User: The target is the N-acetyltransferase domain of the uncharacterized N-acetyltransferase ycf52 from Gracilaria tenuistipitata var. liui. How does this 64-residue minibinder sit on it?

Target: VNLHDLEKLCDSVGWVRRPLKKVKIAIDNSFVTASLFYEQNKKKFLIGFARATSDTSFNATIWDVVIHPDFQGQGLGKMLMAQIIKQLRYEDINTITLFADPQVVNFYKHLGFITDPDGVKGMFWYPL

Starting binder: MKEGEKMTIIIEIKYSDEQFDRHLREFKRTRDPKRFRQLLDILEASFANPDGVIRLVYEVPARN

The predicted pose of the binder on its target:
């Protein structure tokens, strides 16, 4: 994916900019990426993105899910997620996780994600 | 975007370079046709697209 285009896409949804060098490292170390474009006049424009990290065996975690605001509410996020999940499942990865902001929890629930399965809690460590 | 019109959506799937090597190793070890099909899909995408990605094309209704 073009990092400049991804930076612009992330800006459009109000994300704080991240160092492009670190973003490149994160993408290069991702198991799989999914990029969503619309095509006009034989040109494609980046309007969505997601990536997954994985041990290639048990687990994958989906990160950086974004859809350009002008293209939200049209099922495109569902399409993007369906394709990245399909690729992970094709690889026989059975545990697929993500971390959702509160306002998008229902979107992921409609895709079949569940919160706190069996009472398992996500825990975060931050530098002091 | 205009109501009632269709727009073309492209989803590009890119595996890390290490995953191509993994599929190749697993095919050599197991002779599993599923792993060979995965390899062929990645190779075909590389020839069909300069970026070496799996490309999925959809026509969807524009925003209602």
């Amino acid at each position: 994916v073009n990092l400049h285009d991804l930076e612009k896409l992330c800006d459009s949804v109000g994300w704080v900019r991240r160092p492009l060098k670190k973003v490149k490292i994160a993408i290069d170390n991702s198991f799989v990426t999914a990029s969503l474009f619309y095509e006009q006049n034989k040109k494609k424009f980046l309007i969505g993105f997601a990536r997954a990290t994985s041990d290639t065996s048990f687990n994958a975690t989906i990160w950086d899910v974004v859809i350009h605001p002008d293209f939200q509410g049209q099922g495109l996020g569902k399409m993007l997620m369906a394709q990245i999940i399909k690729q992970l499942r094709y690889e026989d990865i059975n545990t697929i996780t993500l971390f959702a902001d509160p306002q998008v929890v229902n979107f992921y629930k409609h895709l079949g994600f569940i919160t706190d399965p069996d009472g398992v809690k996500g825990m975060f460590w931050y530098p002091l | 975007m205009k109501e009632g019109e269709k727009m073309t959506i492209i989803i590009e799937i890119k595996y890390s370079d290490e995953q191509f090597d993994r599929h190749l190793r697993e095919f050599k070890r197991t002779r599993d046709p599923k792993r060979f099909r995965q390899l062929l899909d990645i190779l075909e995408a590389s020839f069909a697209n300069p970026d070496g990605v799996i490309r999925l094309v959809y026509e969807v209704p524009a925003r209602n």

Advisor: All structures and outcomes here come from computed predictions, not from measurements. The binder's first strand pairs with a target strand through backbone hydrogen bonds to target F31, T33, S35, F37 and E39. Binder I9, I11, I13 and Y15 pack against that strand and the neighboring helix. The binder's second strand meets target M79 and Q83, while its two helices reach target Y90 and E91. Each variant is made from the template, the best design so far.

User: Does T8I/Y58Q/R63L retain, exceed or fall short of the starting design's predicted binding?

Advisor: It roughly retains it, and the starting design remains the template. The pose shifts, with binder I8 making its backbone bond to target F37 instead of E39. Q58 keeps the hydrogen bond to target Q83 but loses the packing on M79, and L63 leaves target Q72 and Q74 for L76. Gains and losses may cancel.

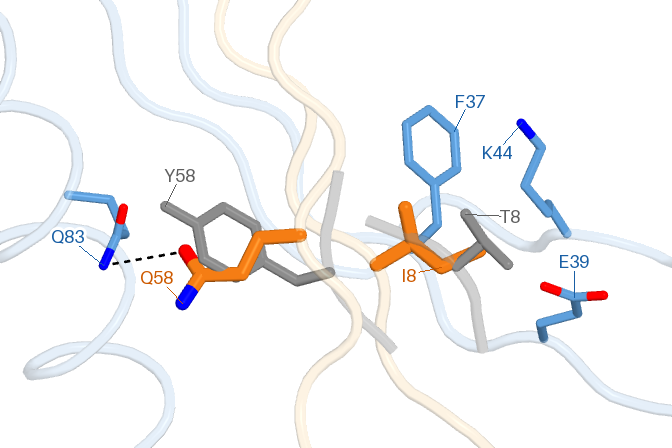
T8I and Y58Q near target F37, E39, K44 and Q83, with the old binder laid onto the new pose, old side chains gray, new ones orange and target residues blue. Dashes in these pictures mark polar contacts in a single prediction; some don't hold up in repeat predictions, and the text doesn't count them.

User: In what direction, if any, would E12D/H23R/F27N/D41E move binding?

Advisor: Upward, by prediction, and this variant becomes the template. In the first helix, R23 turns a hydrogen bond with target E91 into a salt bridge, a plausible contributor, though no mutation is isolated. D12 keeps the glutamate's contacts with target S35, F37 and K44. Binder positions 27 and 41 make no lasting contact before or after.

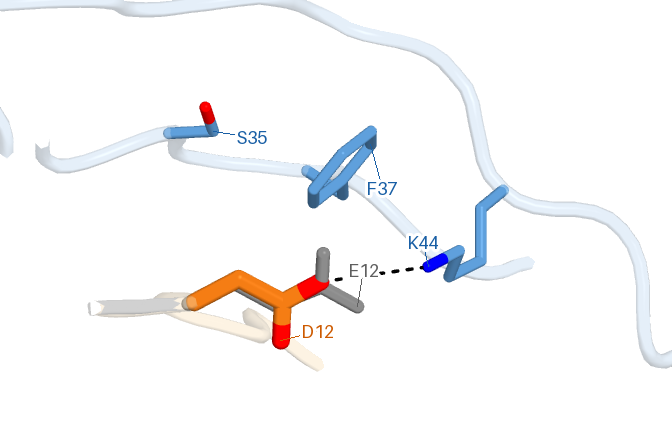
E12D beside target S35, F37 and K44.

User: Is D21N/F47L/A62V expected to enhance or reduce affinity?

Advisor: It is expected to enhance it, and all three mutations carry forward. Binder helix positions 21 and 47 have no stable target contact, and V62, like the alanine, only grazes target Q74. The contacts do not explain the gain.

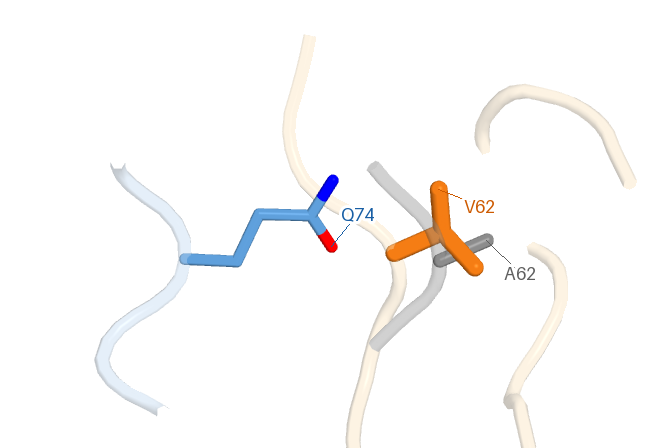
A62V beside target Q74.

User: Does I9T/D12Y/K14W match, exceed or fall short of the template?

Advisor: Its predicted binding falls far short, with no reliable pose. In the template's first strand, I9 packs against target L36 and L76, D12 pairs with target K44, and K14 bonds to the backbone of target T33. Losing both hydrophobic packing and a charge pair may undermine the strand pairing.

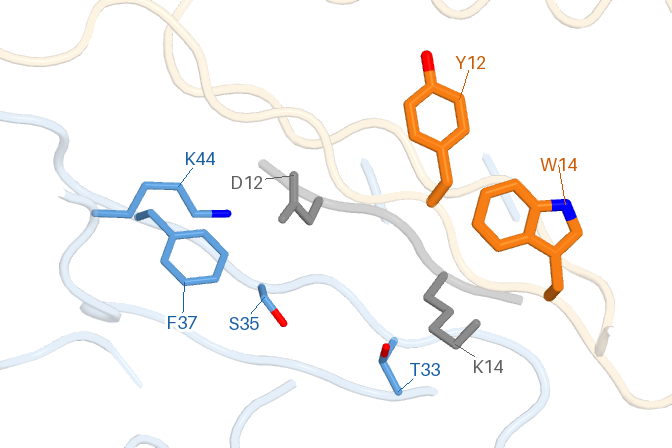
D12Y and K14W laid onto the template's pose, with target T33, S35, F37 and K44.

User: Which way, if any, would M1Y/I13W/R35I move binding?

Advisor: Sharply downward in the prediction. Binder I13 fits against target A34 and Q87, whereas the tryptophan meets F31, V32, Q87 and Y90 in a shifted pose, perhaps because of its bulk. In the second helix, I35 loses the arginine's bonds to target Y90 and E91. Binder position 1 stays uninvolved.

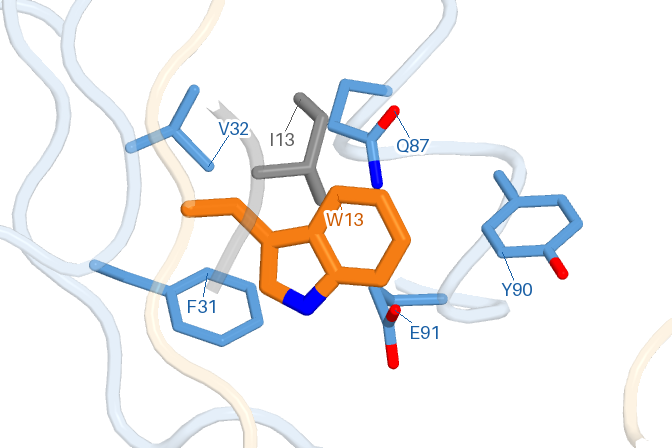
I13W with target F31, V32, Q87, Y90 and E91, the old binder laid onto the new pose.

User: Should D12E/R55M/L56F/V60A be affinity-enhancing or affinity-reducing?

Advisor: It is expected to be reducing. Binder E12 keeps the salt bridge to target K44, F56 still rests on target Q83, and M55 removes a positive charge near target K44. However, A60 no longer reaches target M79, so lost hydrophobic packing on the second strand is a possible cause.

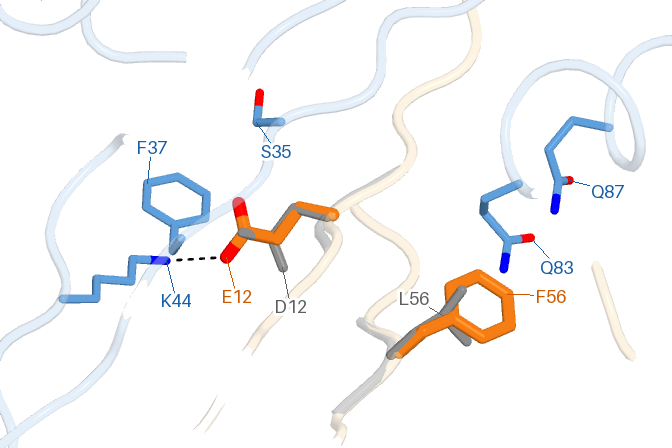
D12E and L56F with target S35, F37, K44, Q83 and Q87.

User: How does I13S/Y58F/V60I compare with the template?

Advisor: It falls well short in predicted binding and cannot be placed with confidence. Serine removes most of the side chain that meets target A34 and Q87, and phenylalanine lacks the hydroxyl that bonds to target Q83. Either could matter, as could the larger residue at binder position 60, formerly against target M79.

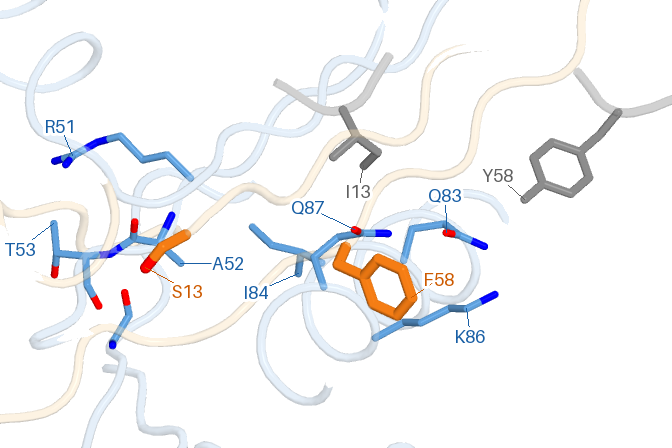
Y58F and I13S laid onto the template's pose, with target residues including Q83, I84, K86 and Q87.

User: In what direction, if any, would I9V/I11Y/R22Y take binding?

Advisor: Far downward, as modelled, leaving the pose uncertain. Binder I11 sits among target L36, M79 and Q83, where a tyrosine may be too large. V9 also shortens a packing side chain, while the replaced R22 only brushes target T56.

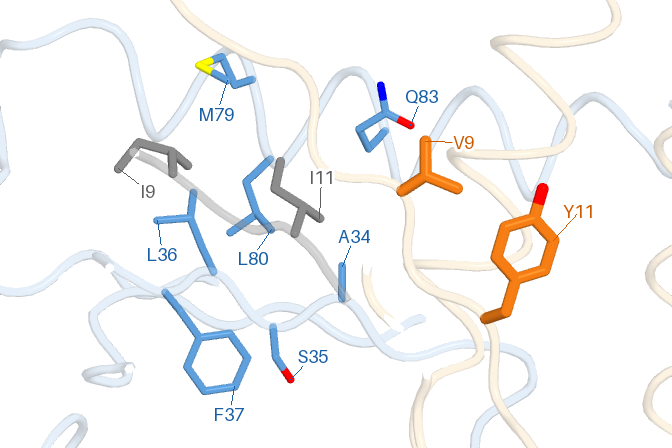
I11Y and I9V laid onto the template's pose, with target residues including L36, M79, L80 and Q83.

User: Is I9V/Y15W/R55M expected to raise or lower affinity?

Advisor: It is expected to lower it greatly. Binder V9 still touches target L36 and L76, and M55 has no lasting contact. W15 keeps the tyrosine's packing but loses its hydrogen bond to target Q87, and binder R35 loses its salt bridge to target E91. These polar losses may contribute.

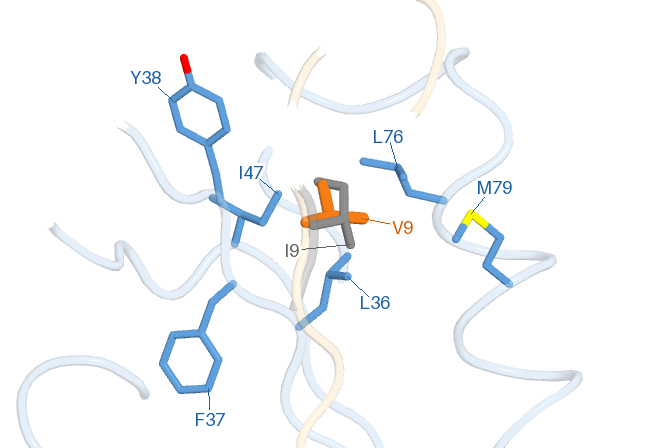
I9V with target residues including L36, L76 and M79.

User: Does I11L/I13N/R63N retain, exceed or fall short of the template's binding?

Advisor: It is predicted to fall far short, and no dependable pose emerges. Asparagine puts a polar group where binder I13 covers target A34, which is probably unfavorable. Leucine also reshapes the side chain facing target L36 and M79, and N63 replaces the arginine lying against target Q74.

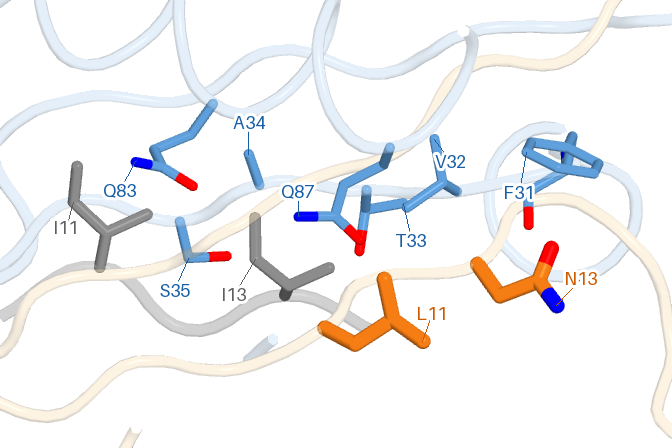
I11L and I13N laid onto the template's pose, with target residues including A34, Q83 and Q87.

User: Where, if anywhere, would D12E/Q19Y/R23L move binding?

Advisor: Predicted binding stays about level, so the template is unchanged. Binder E12 keeps the aspartate's contacts. L23 gives up the salt bridge to target E91, while Y19 preserves the glutamine's contacts with target F31 and E91 and adds packing against E91. Either the tyrosine compensates or that bridge matters little.

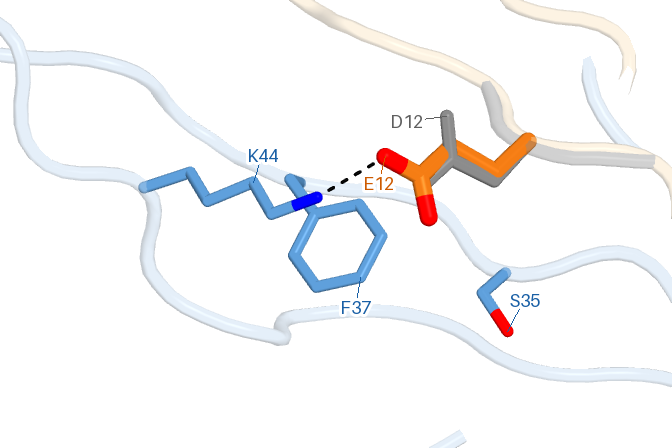
D12E beside target S35, F37 and K44.

User: Is I10L/D12E/R35A/L56V likely to enhance or reduce affinity?

Advisor: A large reduction is expected. Binder L10 keeps its backbone bond to target F37 but stops touching E39, while binder E12 and V56 keep their partners. A35 loses both the salt bridge to target E91 and the hydrogen bond to the Y90 backbone, making it the likeliest cause among the four.

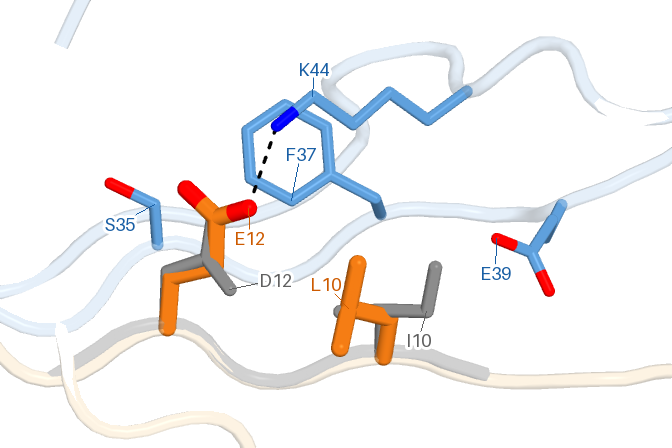
D12E and I10L with target S35, F37, E39 and K44.

User: Does D12A/R23E/I42V/R63M equal, beat or trail the template?

Advisor: It trails far behind in predicted binding. Binder A12 keeps its backbone bond but loses target F37 and K44, and E23 puts a negative charge beside target E91. V42 and M63 lose contact with target Y90 and Q74, respectively. Repulsion and lost contacts probably add up.

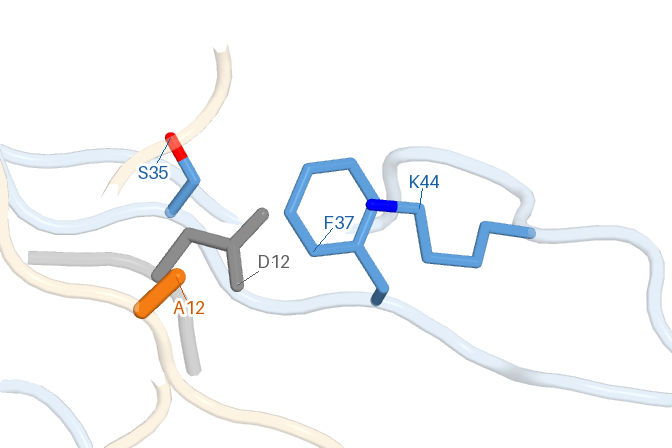
D12A beside target S35, F37 and K44.

User: In what direction, if any, would Q19K/R22H/R35N/R55Q shift binding?

Advisor: Steeply downward, by prediction, with no trustworthy pose. In the template, Q19 and R35 both bond to target E91, while R22 skims target T56 and R55 lies near target K44. Disrupting the bonds around E91 is a reasonable but unconfirmed explanation.

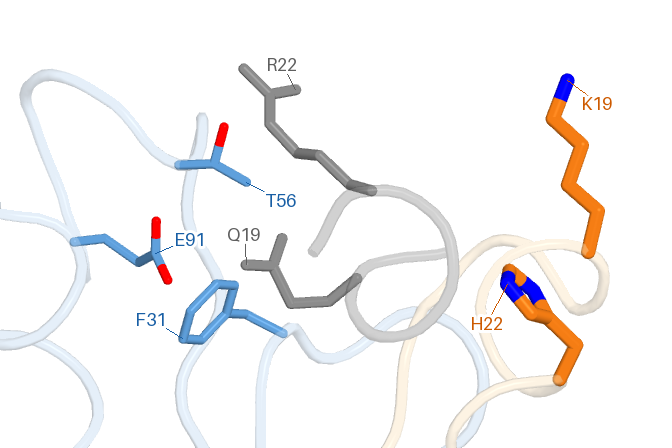
Q19K and R22H laid onto the template's pose, with target F31, T56 and E91.

User: Is I11Y/K14H/R63Y expected to strengthen or weaken binding?

Advisor: It is expected to weaken it severely, and the pose is unresolved. Tyrosine at binder position 11 may again crowd target L36 and M79. Its effect cannot be separated from replacing K14, which pairs with target T33, or R63, which touches target Q74.

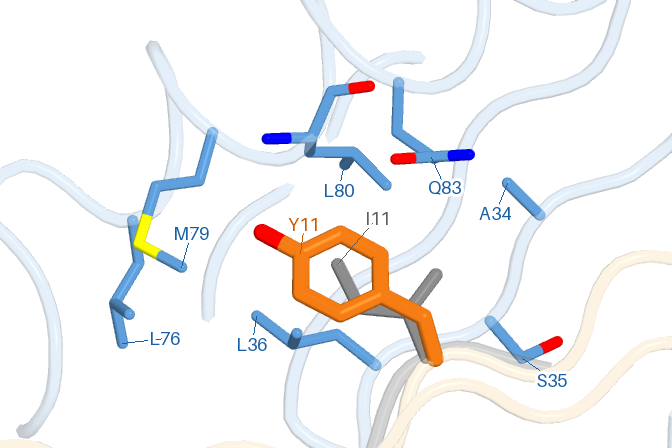
I11Y with target residues including L36, L76, M79, L80 and Q83.

User: Does T8M/V60F/R63N retain, exceed or fall short of the template's predicted binding?

Advisor: It falls short. Binder F60 reaches target Q74, G75 and L76 as well as M79. Yet M8 keeps only its backbone bond to target E39, N63 loses target Q74, and binder I11 loses target L36. The ring's extra contacts apparently do not offset these losses.

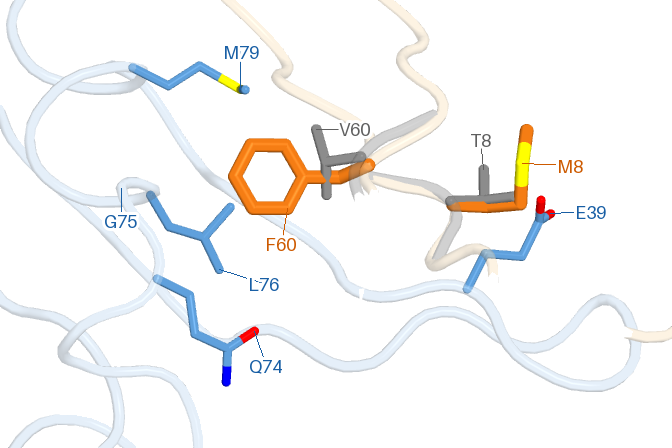
T8M and V60F with target E39, Q74, G75, L76 and M79.

User: Which way, if any, would K14P/Q19R/R23I move binding?

Advisor: Far downward in the prediction, without a credible pose. Proline lacks a backbone amide hydrogen and suits strands poorly, so it may break the pairing with target T33. The other two mutations replace binder residues that bond to target E91.

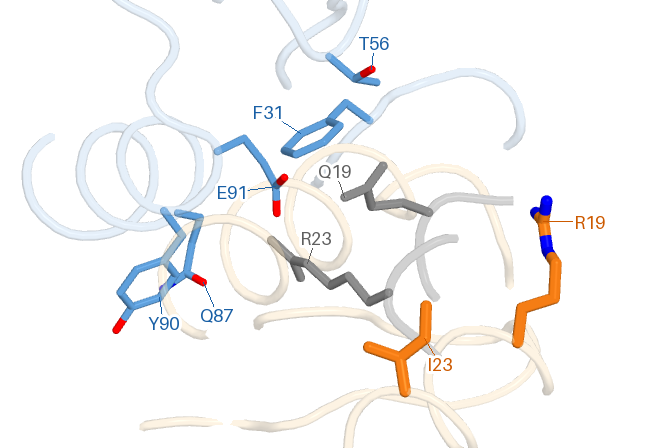
Q19R and R23I laid onto the template's pose, with target F31, T56, Q87, Y90 and E91.

User: Is E3K/L43I/A45G expected to be affinity-enhancing or affinity-reducing?

Advisor: It is expected to be strongly enhancing, and it becomes the template. None of these positions holds a target contact before or after. Elsewhere, binder E41 gains a salt bridge to target K86, I11 reaches target L80, and R23 meets target F31. The two mutations in the second helix may adjust how it sits, but the cause is uncertain.

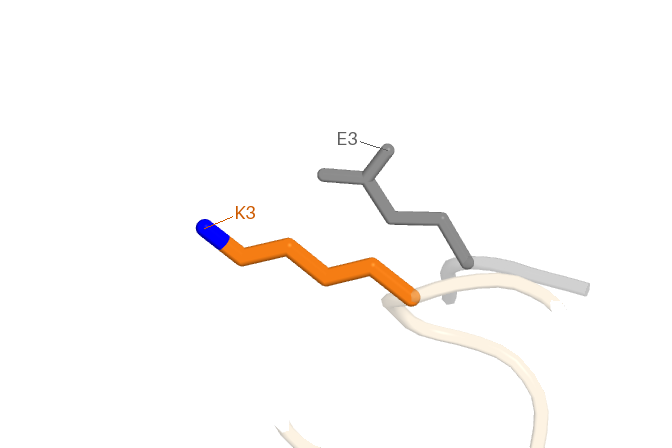
E3K, with no target residue close enough to draw.

User: Which design is best overall?

Advisor: The one combining E12D/H23R/F27N/D41E, D21N/F47L/A62V and E3K/L43I/A45G. Its predicted binding is far better than the starting design's, and its interface is modelled with confidence.

Final binder: MKKGEKMTIIIDIKYSDEQFNRRLRENKRTRDPKRFRQLLEIIEGSLANPDGVIRLVYEVPVRN

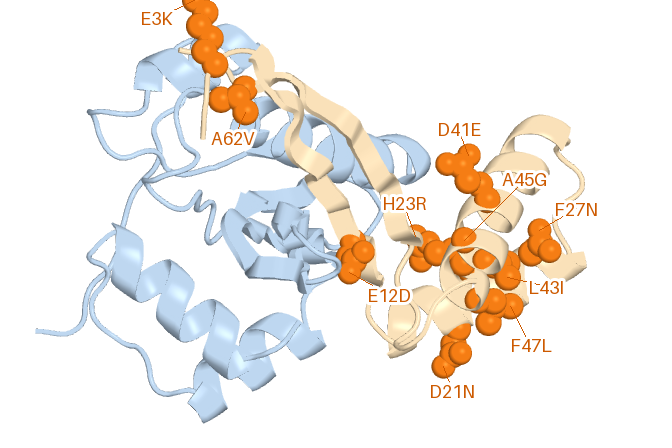
The final complex, with the target pale blue, the binder pale orange and side chains that differ from the start as orange spheres.

User: What does this target want from a binder?

Advisor: The mutations come in groups, so lessons about single positions are inferences. The predictions favor an unbroken binder strand paired along target F31 to E39, with isoleucines at 9, 11 and 13 against the largely hydrophobic surface of target A34, L36, L76, M79 and L80. They also favor binder Y15 bonding to target Q87, and either acidic residue at 12 facing target K44.

On the binder's helices, they favor R35 bonding to target Y90 and E91, with I42 against Y90 and E41 paired with target K86. Binder R23 suits target E91, although leucine is tolerated alongside Y19. On the second strand, Y58 and V60 cover target M79.

The predictions argue against bulky or polar replacements for the three isoleucines, proline in the paired strand, losing binder R35, an acid at 23, or a much smaller or larger residue at 60. Even conservative changes at 9 and 11 appear only in poor variants. Positions without direct contacts deserve exploration, since two of the three predicted gains come from mutations that hardly touch the target.